Side-chain swaps in a minibinder against a cis-CaaD-like tautomerase domain

The binder covers a mostly helical surface on the target, a tautomerase cis-CaaD-like domain-containing protein from Pseudomonadota. On this surface, a leucine and several alanines lie among polar and charged side chains.

Target sequence: MPTYVVTAAAGRLSQLQKAAIAETITRIHNQVTAAPTYFAQVIFKAIAPDDWFMGGAPLGHESLFVHGHIRAGRSAVDRKKLVTQLASELAKAASMETRSIWVYIAELPSRAMIEFGHVLPEPGDEPAWTDSLPAEDRSWMQKIGKRS

The starting design is a 64-residue minibinder: VVSARSGRAFSKILRDYLHEYKDNEDKYSKAERKKMRRELKDFVRMLLKHGGTLDDELLAVRNL

All structures and binding effects described here are computed, and none has been measured. Each design is compared with the working design, meaning the best one so far.

In the binder's first helix, Ser6 only grazes the target's Arg27. Does S6A weaken or strengthen binding to the target?

It weakens predicted binding, and the binder cannot be placed reliably. Alanine lacks serine's hydroxyl, but so faint a contact does not explain the loss. The starting sequence remains the working design.

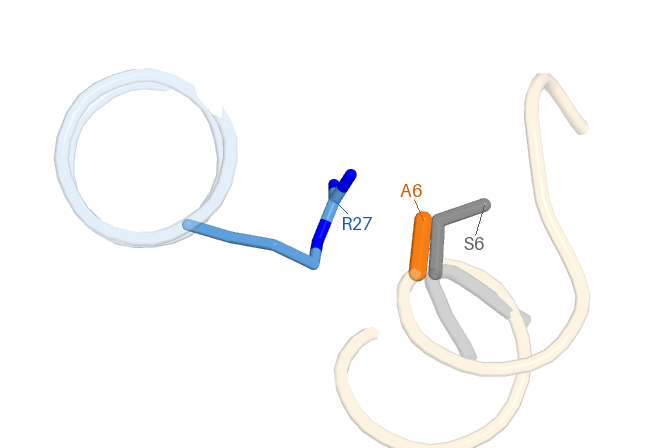
S6A beside the target's Arg27, with the old side chain in gray, the new one in orange and target residues in blue. Dashes in these pictures mark polar contacts in a single prediction; the text counts only contacts that most of the models share.

The binder's Ala9, in the first helix, rests against the target's Glu23, while Phe43, in the second, covers the target's Leu16 and Ala20. What outcome would you predict for complex formation with A9E+F43Y?

Complex formation is predicted to be strongly disfavoured, with no dependable bound arrangement. Glutamate may repel Glu23, or the tyrosine hydroxyl may be buried without a partner. Neither swap is tested alone, and both are dropped.

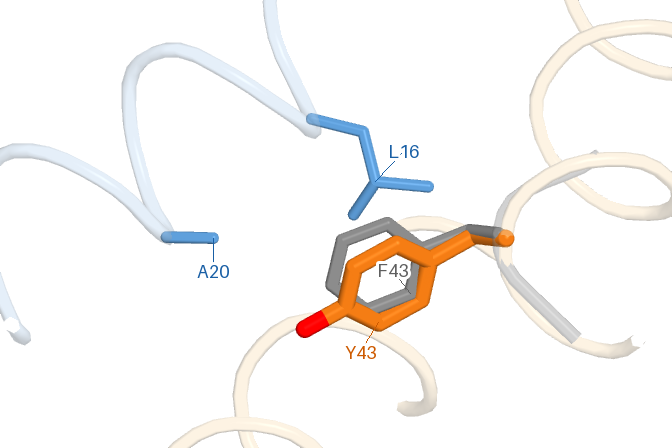
F43Y with the target's Leu16 and Ala20.

Leu14, in the binder's first helix, lightly brushes the target's Leu16. What does L14F do to binding?

It impairs binding in the prediction and leaves the binder's position uncertain. A rigid aromatic ring may fit this spot less well than leucine, which stays.

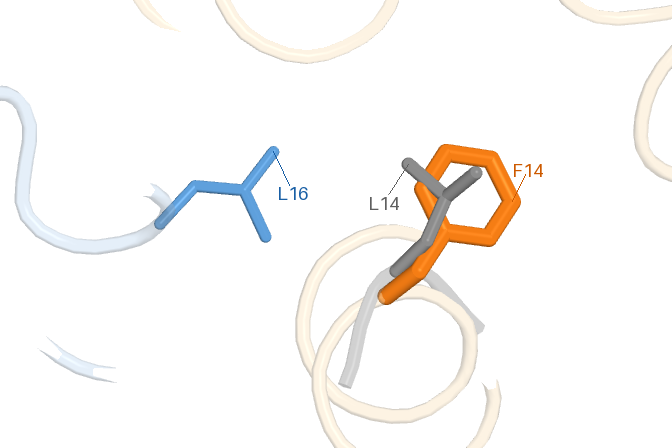
L14F next to the target's Leu16.

Val2, in the binder's opening loop, makes marginal contact with the target's Lys92. Does V2Q weaken or strengthen binding?

Predicted binding weakens greatly, and no trustworthy complex emerges. The position may prefer a nonpolar side chain, although valine's light contact hardly accounts for so large an effect. Valine is retained.

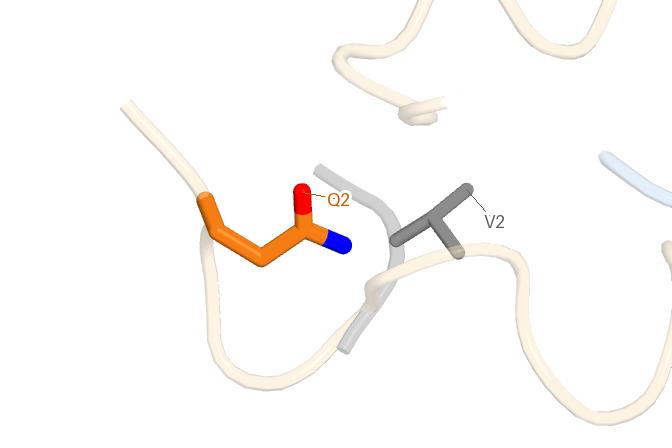
V2Q, with no target residue close enough to be drawn.

The binder's Ile13, in the first helix, lies against the target's Ala19 and Glu23, and His50, in the second, meets the target's Lys92. How would you expect I13L+H50D to affect complex formation?

It is predicted to be strongly disfavoured, and the new contacts are uncertain. Leucine branches differently from isoleucine and may fit poorly, while aspartate gives up the ring that lies against Lys92. Either could be responsible, and the pair is set aside.

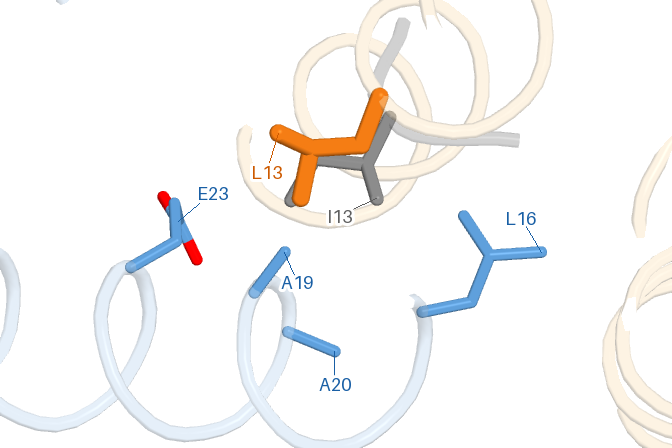
I13L among the target's Leu16, Ala19, Ala20 and Glu23.

From the binder's second helix, Leu40 only just reaches the target's Leu16. What does L40M do to binding, and why?

It enhances predicted binding. Met40 now settles against Leu16, probably because its longer, flexible side chain spans a gap that leucine leaves while keeping the contact nonpolar. L40M enters the working design.

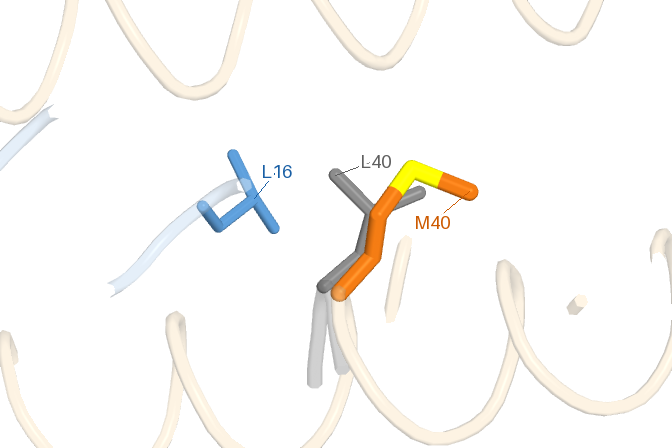
L40M beside the target's Leu16.

Along the binder's first helix, Ile13 contacts the target's Ala19 and Glu23, and Tyr17 leans on the target's Leu16. Does I13W+Y17L weaken or strengthen binding?

Modelled binding is much weaker, with no reliable placement of the binder. Tryptophan may be too bulky to lie against the target helix, and leucine may cover Leu16 less well than a tyrosine ring. Neither swap is kept.

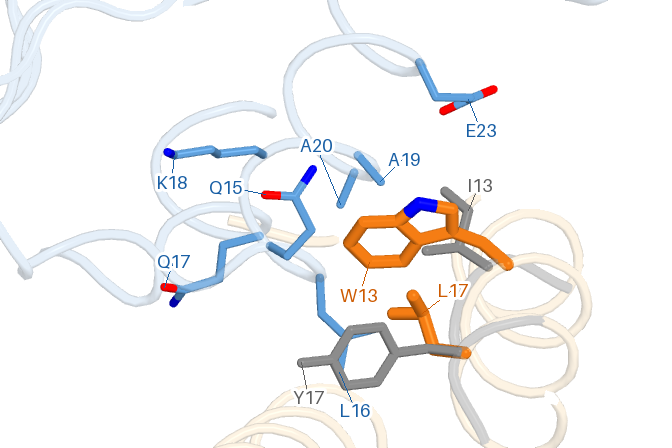
I13W+Y17L facing the target's Gln15 through Ala20, and Glu23.

The binder's Tyr17 sits against the target's Leu16, and Glu39, in the second helix, meets Ser14 in a target loop. What do you predict for complex formation with Y17L+E39R?

It is predicted to be strongly disfavoured, and the bound structure is in doubt. Both designs containing Y17L fare badly, which suggests that the ring matters, but the charge reversal at position 39 could also be the cause here. The working design is unchanged.

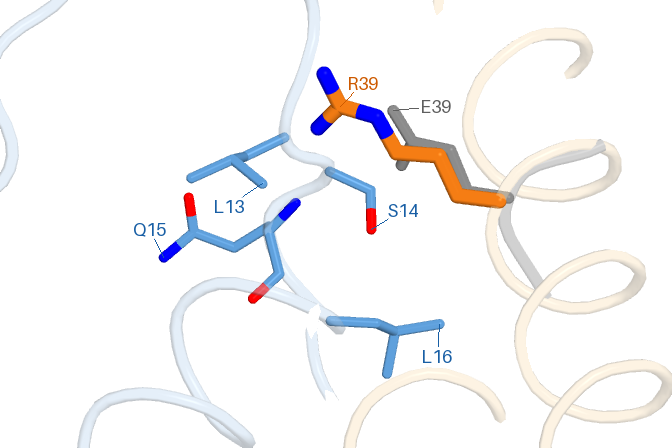
E39R near the target's Leu13, Ser14, Gln15 and Leu16.

With Met40 in place, the binder's Ser6 still only skims the target's Arg27. What does S6A do to binding in this setting?

It enhances predicted binding and is carried forward. Ala6 is also scarcely in touch with Arg27, so the contacts do not explain the gain, though alanine may steady the first helix. The same swap ranks worse when position 40 is leucine, so its effect depends on the rest of the binder.

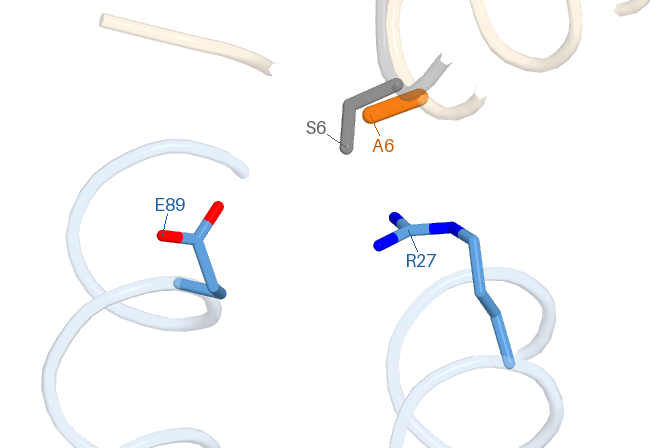
S6A with the target's Arg27 and Glu89.

In the working design, Ile13 rests on the target's Ala19 and Glu23, and its neighbour Leu14 now sits firmly against the target's Leu16. Does I13L+L14F weaken or strengthen binding?

It sharply weakens predicted binding, leaving no credible bound arrangement. Both swaps preserve nonpolar character, so shape is the likelier problem. L14F also does poorly alone in the starting design, but its share here is unknown. Both are discarded.

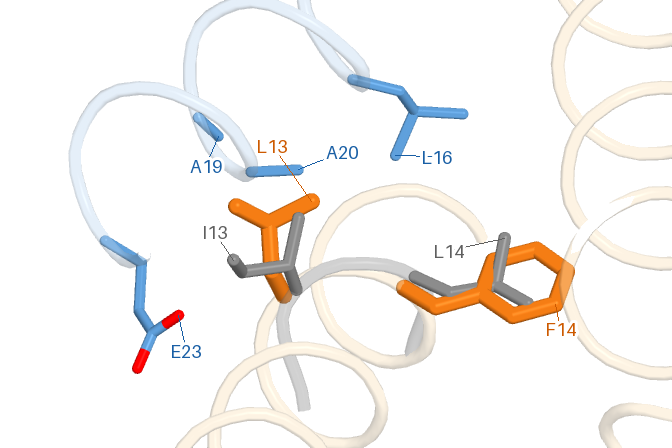
I13L+L14F opposite the target's Leu16, Ala19, Ala20 and Glu23.

I13M changes only the binder residue lying across the target's Ala19 and Glu23. How should complex formation respond?

It is predicted to be strongly disfavoured, and the new contacts cannot be trusted. This design isolates position 13 and suggests that isoleucine's compact shape, branched close to the backbone, matters more than greasiness alone. The poor designs containing leucine or tryptophan there are consistent with that reading. Ile13 stays.

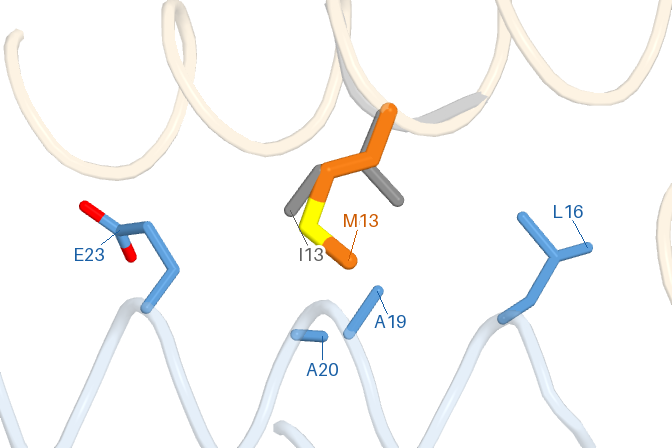
I13M with the target's Leu16, Ala19, Ala20 and Glu23.

Phe10, in the binder's first helix, lies over the target's Ala20. What does F10T do to binding?

It severely impairs modelled binding. Thr10 loses Ala20 and merely brushes the target's Glu23, and the backbone hydrogen bond between the binder's Val1 and the target's Lys92 disappears too. Threonine is probably too short to fill the space over a small alanine, so the swap is rejected.

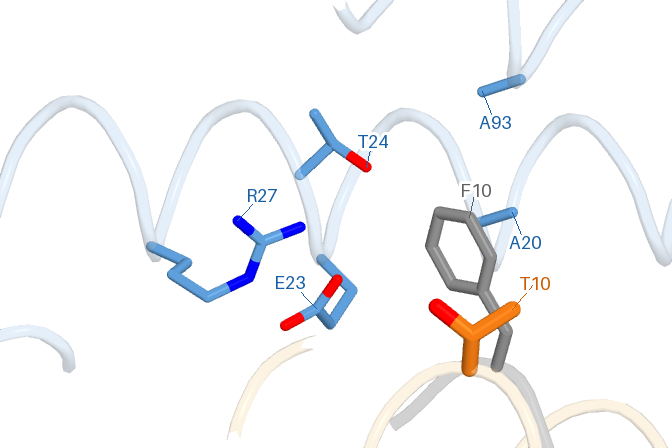
F10T amid the target's Ala20, Glu23, Thr24, Arg27 and Ala93.

Arg5, in the binder's first helix, lies alongside the target's Arg27, while Phe10 covers the target's Ala20. Does R5E+F10Y weaken or strengthen binding?

It strengthens predicted binding. Glu5 keeps the Arg27 contact and adds a hydrogen bond to the target's Gln31, while Tyr10 stays on Ala20 and hydrogen-bonds to the target's Thr24. A negative charge plausibly suits Arg27 better than a positive one, and tyrosine supplies a hydroxyl without sacrificing the ring. The credit cannot be divided, and both swaps join the working design.

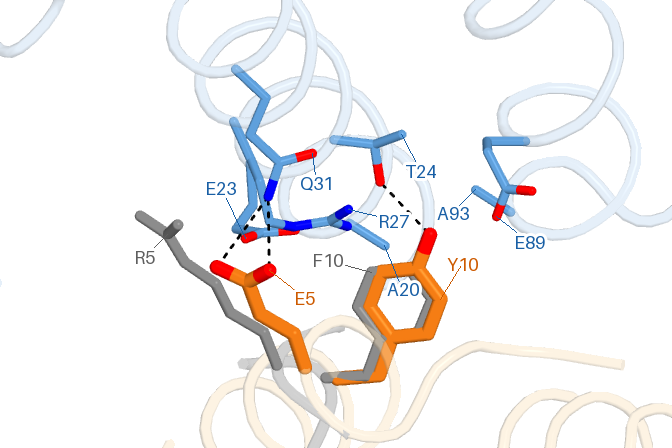
R5E+F10Y with target residues including Ala20, Thr24, Arg27 and Gln31.

The binder's Tyr10 now covers the target's Ala20 and bonds to its Thr24. What outcome do you expect for complex formation with Y10N?

Complex formation is predicted to be strongly disfavoured. Asn10 hardly reaches Ala20, and the bond to Thr24 is gone. As with threonine, a small polar side chain seems unable to replace the reach and surface of a ring. Tyr10 is retained.

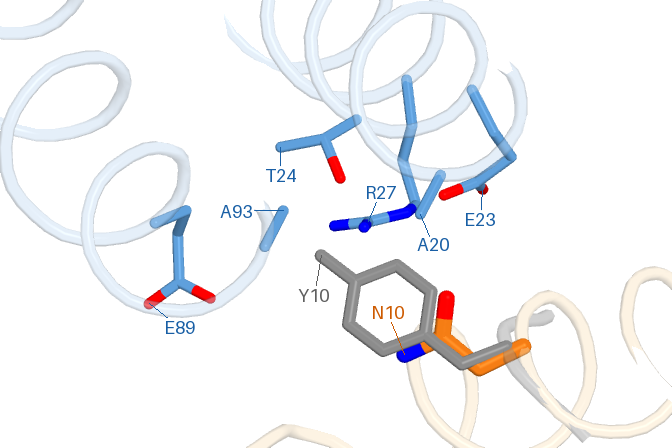
Y10N with target residues including Ala20, Glu23 and Thr24.

In the binder's opening loop, Val1 makes a backbone hydrogen bond to the target's Lys92, which Val2 only grazes. What does V1N+V2L do to binding?

It enhances computed binding. Asn1 preserves the backbone bond, and Leu2 nestles against Lys92. The longer leucine may reach the lysine's hydrocarbon stem more easily, though a contribution from asparagine cannot be excluded. Both swaps pass into the working design.

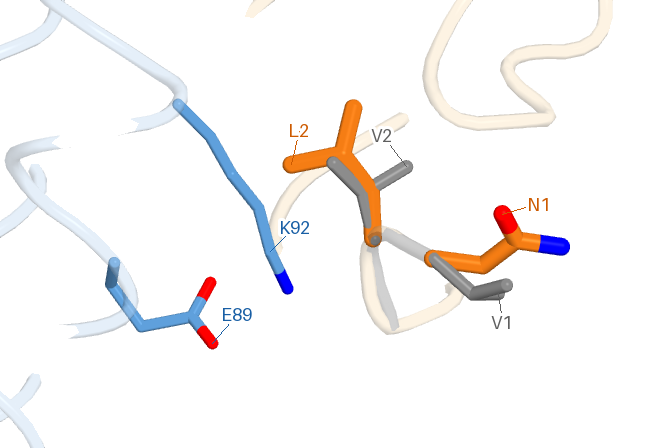
V1N+V2L beside the target's Glu89 and Lys92.

The binder's Glu5 contacts the target's Arg27 and hydrogen-bonds to its Gln31, while Leu14 presses on the target's Leu16. Does E5D+L14K weaken or strengthen binding?

Predicted binding weakens greatly, and where the binder sits becomes unclear. Aspartate keeps the charge but may fall short of Gln31, and lysine brings a charge to a nonpolar contact. Either or both could matter, and neither is adopted.

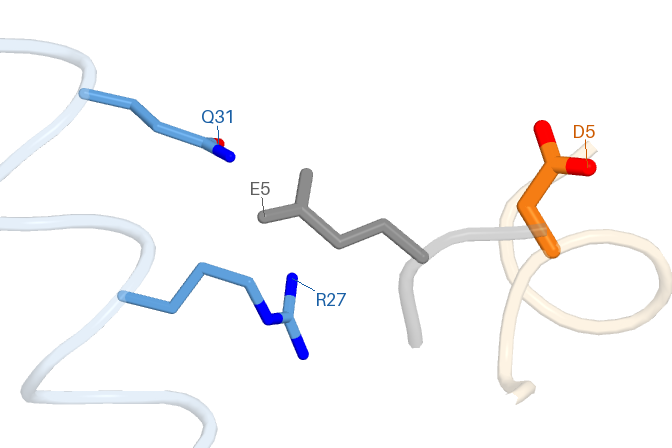
E5D near the target's Arg27 and Gln31.

Leu2, in the binder's loop, rests against the target's Lys92, and Met40, in the second helix, against the target's Leu16. What would you predict for complex formation with L2Y+M40W?

It is predicted to be strongly disfavoured, although Tyr2 and Trp40 keep the same partners. Elsewhere, the binder's Tyr17 gains contact with the target's Gln15, and the binder's Met46 moves from the target's Lys92 to Ala93. The larger rings may nudge the binder out of position, but the contacts do not clearly explain the size of the loss. The pair is dropped.

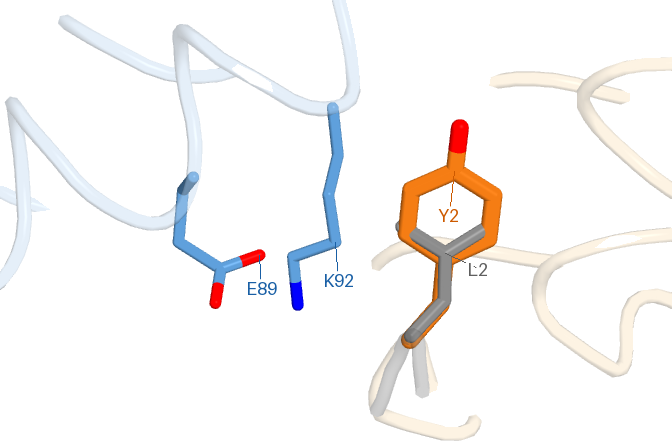
L2Y beside the target's Glu89 and Lys92.

The best design overall carries V1N+V2L+R5E+S6A+F10Y+L40M. Its predicted binding ranks far above that of the start, and its interface is modelled with confidence.

Final sequence: NLSAEAGRAYSKILRDYLHEYKDNEDKYSKAERKKMRREMKDFVRMLLKHGGTLDDELLAVRNL

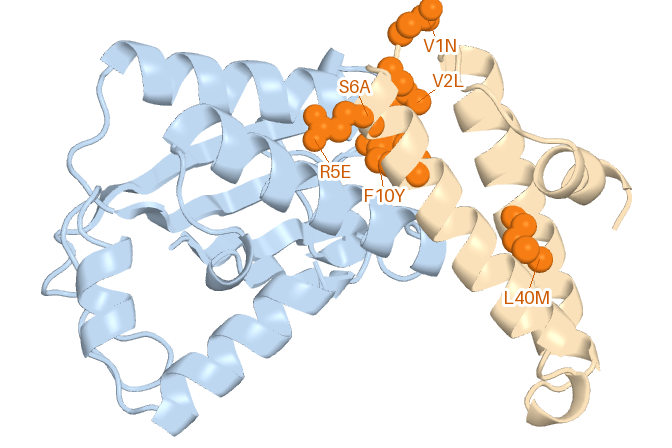
The whole final complex, with the target in pale blue, the binder in pale orange and side chains that differ from the start as orange spheres.

The predictions favour a binder that surrounds the target's Leu16, Ala19 and Ala20 with well-fitted, largely nonpolar side chains: Ile13, Leu14 and Tyr17 from the first helix, and Met40 and Phe43 from the second. Single swaps support isoleucine at 13, leucine at 14 and methionine at 40, whereas the evidence at 17 and 43 comes only from pairs. Position 10 appears to need an aromatic ring over Ala20, and tyrosine there also reaches the target's Thr24.

Around this centre, the favoured design places Glu5 by the target's Arg27 and Gln31, and Glu39 by its Ser14. It meets the target's Lys92 with Leu2, Met46, His50 and a backbone hydrogen bond from position 1. Alanine at 6 is favoured with Met40 present, but not in the starting design.

The predictions argue against small polar residues at binder position 10, glutamine at 2, methionine at 13 and phenylalanine at 14. Paired swaps also warn, less decisively, against an acid facing the target's Glu23, a charge beside its Leu16, and bulky rings at binder positions 2 and 40.